Substitutions in a minibinder against a GSKIP domain-containing protein

The target is the GSKIP domain-containing protein from Rozella allomycis.

Target sequence: MLDLKQELTVLLKEYEGFILCHRFFSYDRSEIKFSITTIDSKTVNISFSQKGFLLREQHGADGMLFENFEALLNNVSPQFKFYFSNLLIKKLESDIN

Starting minibinder: GEQRWKGAKLELEGDILFIMFDRKLRKEFKNVKKFAEEKVKKYNLPVKAKEIEGLGFPNYLVKVKREEDRKILEKLAEDVAEEIEKELQ

All structures and binding effects described here were estimated by computation and would need confirming by experiment.

The first candidate changed the binder's Asn59 to His, and it underperformed the starting design in silico. Asn59, on strand 5, had rested against target Leu88. The variant could not be placed reliably on the target, so the reason for the loss was unclear, and the starting design remained the baseline.

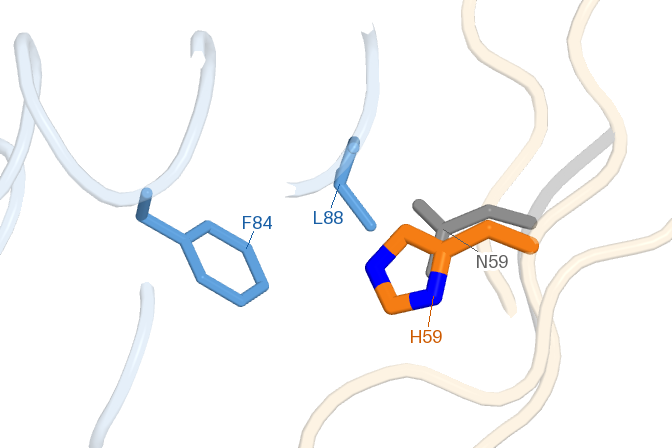
Asn59 to His beside target Phe84 and Leu88, with the old side chain in gray, the new one in orange and target residues in blue. Throughout, dashed lines are the polar contacts of just the one model drawn; the text follows the consensus of the predictions, so the two can differ.

Gly7 to His, Lys50 to Trp and Gly54 to Thr together gave a large predicted loss, with no dependable model of the complex. Loop residue Gly7 had made a backbone hydrogen bond to target Glu67, while Gly54, on strand 4, only grazed the target. Lys50, on the same strand, had lain against target Leu92 and hydrogen bonded to the backbone of Lys91 and Ser94. A rigid indole would struggle to copy those bonds, although no single substitution could be blamed.

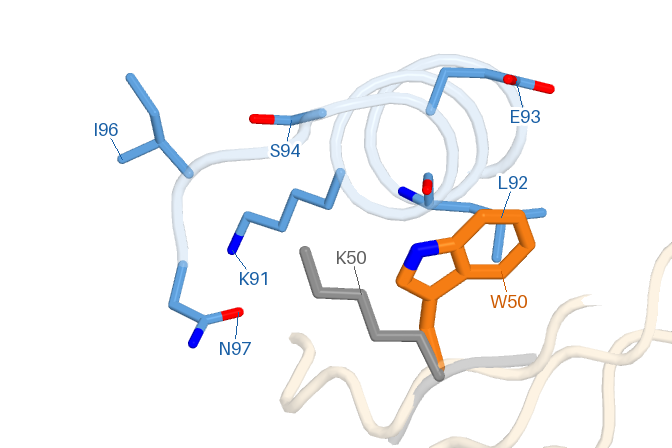
Lys50 to Trp, overlaid on the earlier pose, with target Lys91, Leu92 and Ser94.

With the binder's Lys6 to Met, Phe18 to Leu and Asp22 to Pro, the modelled interaction got weaker and its geometry became uncertain. Lys6 and Asp22 had been marginal contacts, but Phe18, on strand 3, had covered target Leu88 and Ile89. The smaller leucine may have covered them less well, or proline may have distorted that strand.

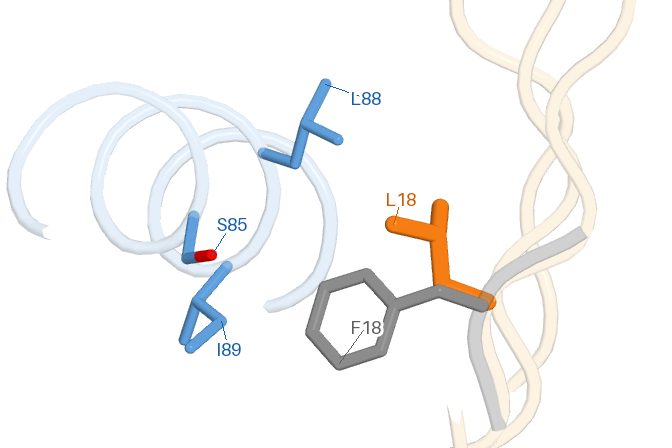
Binder Phe18 to Leu, overlaid on the earlier pose, near target Ser85, Leu88 and Ile89.

The next candidate combined Glu13 to Gln, Lys34 to Ala, Gly54 to Leu and Asn59 to His, for a predicted gain. Where glycine had offered no side chain, Leu54 now nestled against target Phe84, Leu87 and Leu88, and His59 reached Phe84 as well as Leu88. Gln13, on strand 2, brushed target Ser85, and Ala34, in helix 1, made no lasting contact. Elsewhere, binder Asp22 gained a hydrogen bond to target Asn68, and binder Glu53 lost its backbone bond to target Lys91.

Burying more of the target's hydrophobic helix face was a plausible explanation, though Leu54 was never tested alone. Since His59 had been unfavorable by itself, either it depended on its companions or they outweighed its cost. All four substitutions entered the baseline.

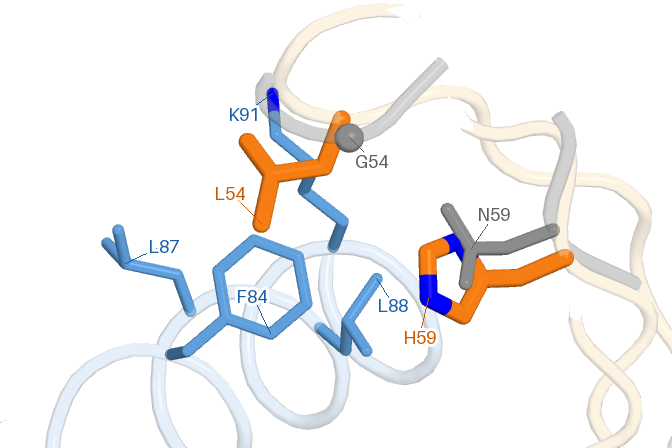
Gly54 to Leu and Asn59 to His with target Phe84, Leu87, Leu88 and Lys91.

Lys9 to Glu, Gln13 to Asn and His59 to Phe made a candidate far inferior by the score, and no trustworthy pose emerged. Lys9, on strand 2, had formed a salt bridge with target Glu70, so reversing its charge probably replaced attraction with repulsion. The effects of shortening residue 13 and setting a larger ring beside target Phe84 and Leu88 could not be separated from this.

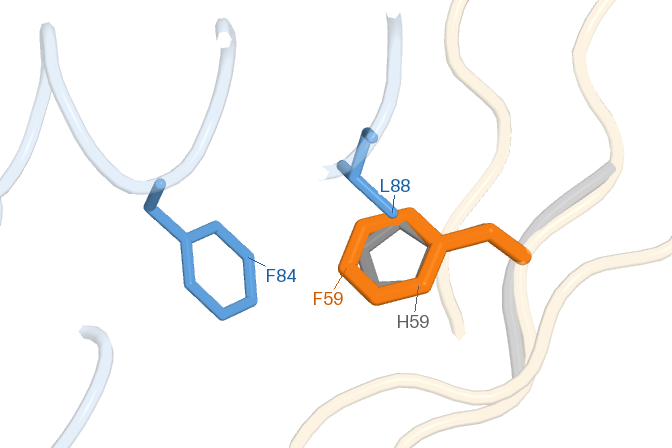
His59 to Phe, overlaid on the earlier pose, beside target Phe84 and Leu88.

Gln3 to Arg left the modelled interaction essentially unchanged. Neither side chain at this strand 1 position held a contact with the target, and the baseline was kept.

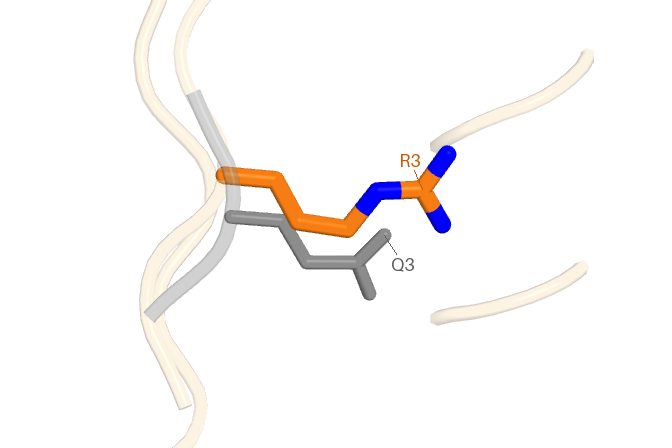
Gln3 to Arg, with no target residue near enough to show.

Gln3 to Arg came up again with the binder's Glu67 to Pro and Glu83 to Lys, and this candidate outperformed the baseline in silico. None of these positions, the latter two in helix 2, engaged the target before or after, and the hydrogen bond from Asp22 to target Asn68 disappeared. The contacts therefore did not explain the gain. A more positive binder might suit the acidic residues of the site, but that was only an inference. All three substitutions were carried forward.

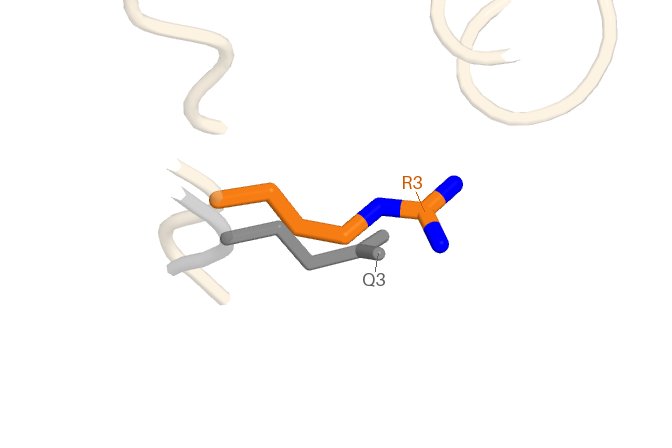
Gln3 to Arg, with no target residue within drawing range.

Lys63 to Ile, on its own, caused a large predicted loss. This strand 5 lysine had done two jobs, laying its hydrocarbon stem against target Leu92 and pairing its charged tip with Glu93. Isoleucine is hydrophobic but short, branched and uncharged. No reliable complex was obtained, which suggested that reach and charge mattered here.

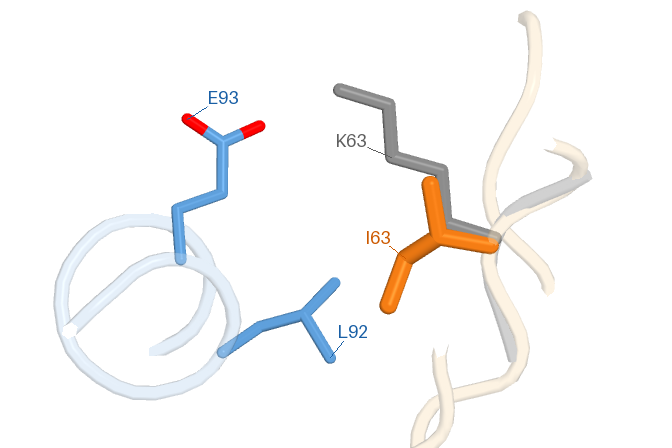
Lys63 to Ile, overlaid on the earlier pose, with target Leu92 and Glu93.

The modelled interaction became much weaker with Arg4 to Met, Ile52 to Glu and Leu55 to Phe, and the binder had no well-defined placement. Methionine could not keep the salt bridge from Arg4, on strand 1, to target Glu70. Glutamate brought a charge to strand 4 where Ile52 had met target Leu88, Lys91 and Leu92. Phenylalanine may also have crowded target Tyr15, Phe18 and Phe84, which surrounded the loop residue Leu55.

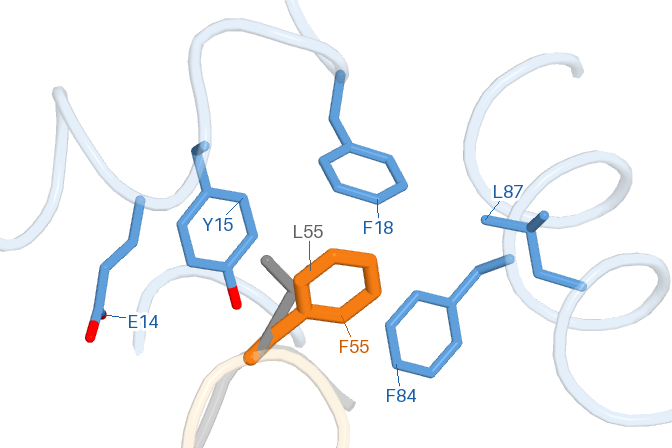
Leu55 to Phe, overlaid on the earlier pose, near target Tyr15, Phe18 and Phe84.

Met20 to Leu was inferior by the score. Methionine had extended from strand 3 to lie against target Glu70, whereas leucine merely skimmed Phe84, and binder Phe57 also lost contact with target Asn68. A long, flexible side chain seemed to fit this space better than a branched one.

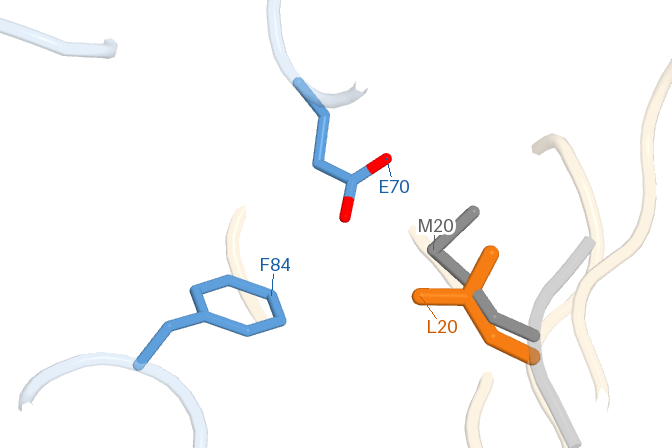
Met20 to Leu with target Glu70 and Phe84.

A large predicted loss followed Trp5 to Phe, Gly7 to Glu, Ile16 to Thr and Ile52 to Lys. Trp5 had been peripheral, but the new Glu7 put an acid where glycine had bonded to the acidic target Glu67. Ile16, on strand 3, had covered target Ile89 and Leu92, and both it and Ile52 gave way to polar residues. Any of these might have hurt, and the pose was too uncertain to tell which.

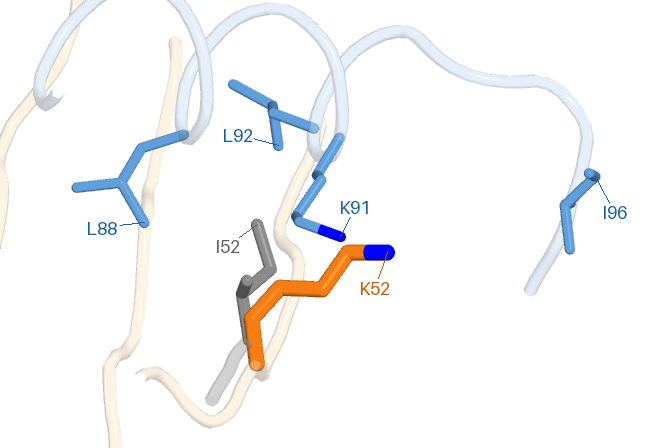
Ile52 to Lys, overlaid on the earlier pose, near target Leu88, Lys91 and Leu92.

Lys48 to Arg, Lys50 to Tyr and Leu55 to Val underperformed badly in silico, leaving no credible docked structure. Both strand 4 lysines had touched target Leu92 and donated hydrogen bonds to the backbone around it. Lysine suits the end of a helix, where carbonyl groups lie exposed, and bulkier replacements may have missed that geometry. Valine would also have had less reach toward the target's aromatic rings.

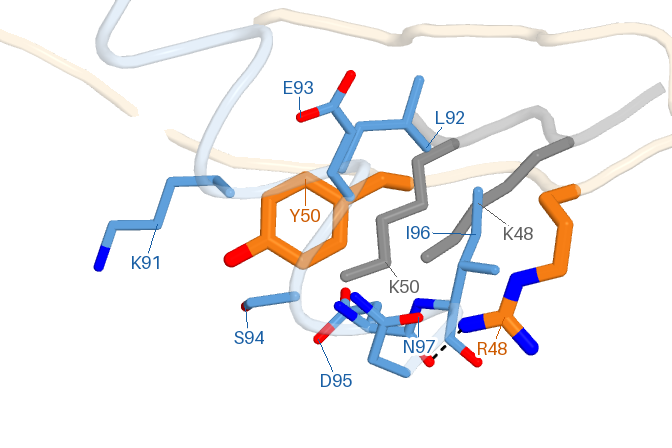
Lys50 to Tyr and Lys48 to Arg with target Lys91 through Asn97.

Trp5 to Tyr, Leu55 to Asp and Phe57 to Tyr produced a much weaker modelled interaction. Residue 5 stayed peripheral. Asp55 gave up leucine's aromatic packing and only grazed target Glu14 and Tyr15. On strand 5, Tyr57 lost the contacts of Phe57 with target Asn68 and Glu70, and binder Met20 also parted from Glu70. A short acid was probably a poor match for an aromatic patch bordered by glutamate, though it was not the only change.

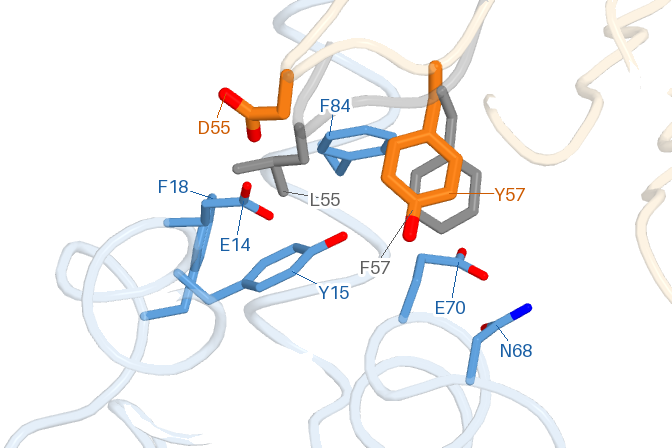
Leu55 to Asp and Phe57 to Tyr with target Glu14, Tyr15, Phe18, Asn68, Glu70 and Phe84.

The candidate with Arg4 to Leu, Met20 to Ile, Arg23 to Tyr and Leu54 to Val was far inferior by the score, and its position on the target was unresolved. It removed the charges behind two salt bridges, from Arg4 to target Glu70 and from loop residue Arg23 to target Glu14. It also shortened the side chains at 20 and 54, so lost charge pairing and poorer packing could both have contributed.

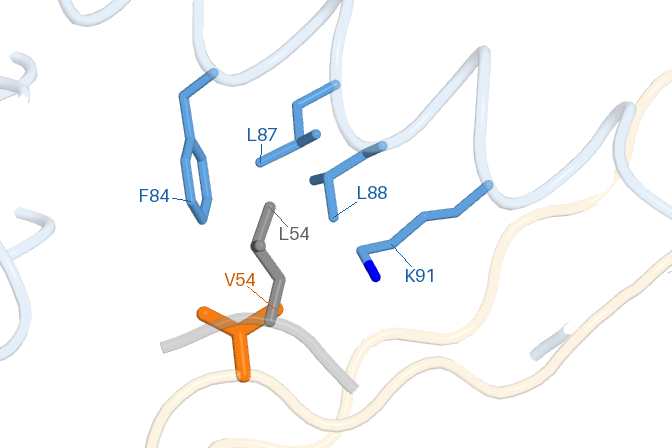
Leu54 to Val near target Phe84, Leu87, Leu88 and Lys91.

Leu55 to Lys gave a predicted loss. Lysine formed a salt bridge with target Glu14 and still lay against Tyr15 and Phe84, but no longer against target Phe18. Farther away, binder Glu11 paired with target Lys81, and Asp22 regained its bond to target Asn68 while coming close to the like charge of target Glu67. Arg4 and Lys9 both let go of target Glu70, and Arg4 also left Ala71. The new pairings apparently did not repay these losses.

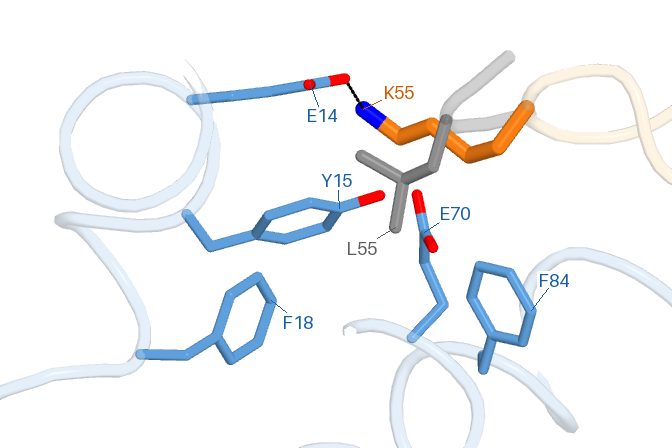
Leu55 to Lys with target Glu14, Tyr15, Phe18, Glu70 and Phe84.

Pro58 to His strengthened the modelled interaction. Neither residue made steady contact from this strand 5 position, and Ile52 even lost its packing against target Leu92, so the contacts offered no explanation. Removing proline may have eased the backbone between Phe57 and His59. His58 joined the baseline.

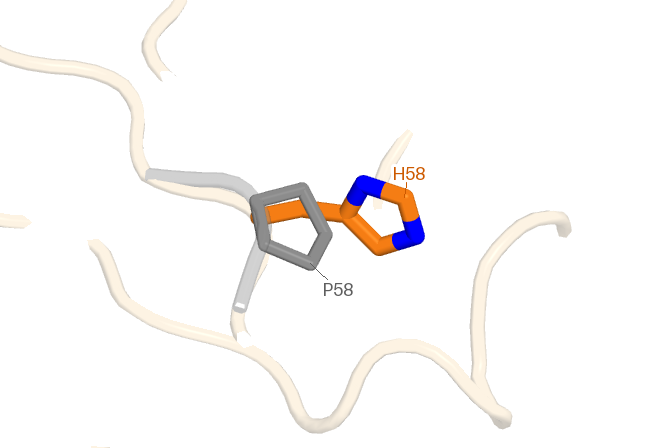
Pro58 to His, with no target residue close enough to appear.

Leu55 to Gly brought a large predicted loss. In the baseline, leucine had touched target Glu14, Tyr15, Phe18, Phe80 and Phe84, while glycine managed only a backbone hydrogen bond to Tyr15. Although added loop flexibility may have contributed, this single substitution pointed to the value of filling the aromatic patch.

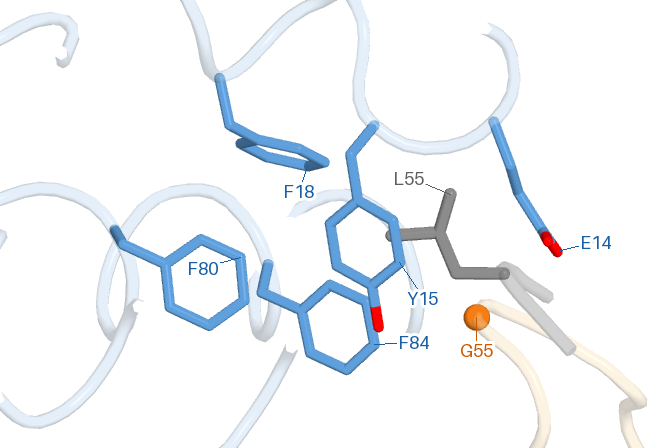
Leu55 to Gly with target Glu14, Tyr15, Phe18, Phe80 and Phe84.

The best design was the baseline reached with Pro58 to His. It also carried Gln3 to Arg, Glu13 to Gln, Lys34 to Ala, Gly54 to Leu, Asn59 to His, Glu67 to Pro and Glu83 to Lys. It was far superior to the start by the score, with a confidently modelled interface in which Gln13 hydrogen bonded to target Ser85.

Final sequence: GERRWKGAKLELQGDILFIMFDRKLRKEFKNVKAFAEEKVKKYNLPVKAKEIELLGFHHYLVKVKRPEDRKILEKLAEDVAEKIEKELQ

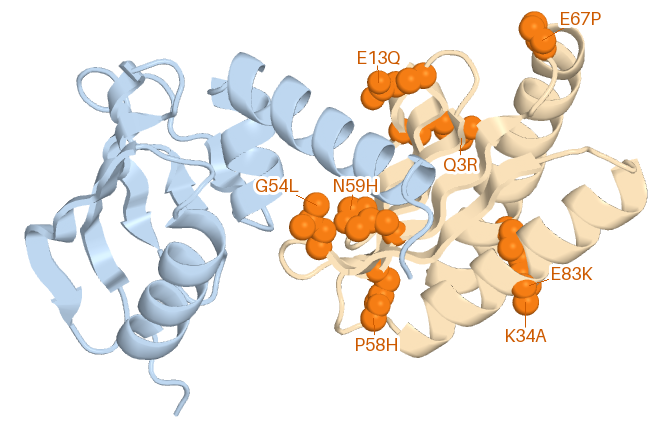
The final complex, with the target in pale blue, the binder in pale orange and side chains that differ from the start as orange spheres.

Overall, the predictions favored a binder sheet that covered the target's hydrophobic helix from Phe84 to Leu92, using Ile16, Phe18, Ile52, Leu54, His59 and Leu61, with His59 favored only in combination. They favored leucine at binder position 55 for the aromatic patch and methionine at 20 beside target Glu70. Around this core they favored long, basic binder side chains: Arg4 and Lys9 for target Glu70, Arg23 for Glu14, Lys63 for Glu93, and Lys48 and Lys50 for the backbone at the helix end.

The clearest things to avoid, from single substitutions, were glycine or lysine at 55, leucine at 20 and isoleucine at 63. Combined substitutions argued more tentatively against polar residues at 16 and 52, aromatic rings at 50, larger residues in place of Gly7, and removing or reversing the charges facing the target's glutamates.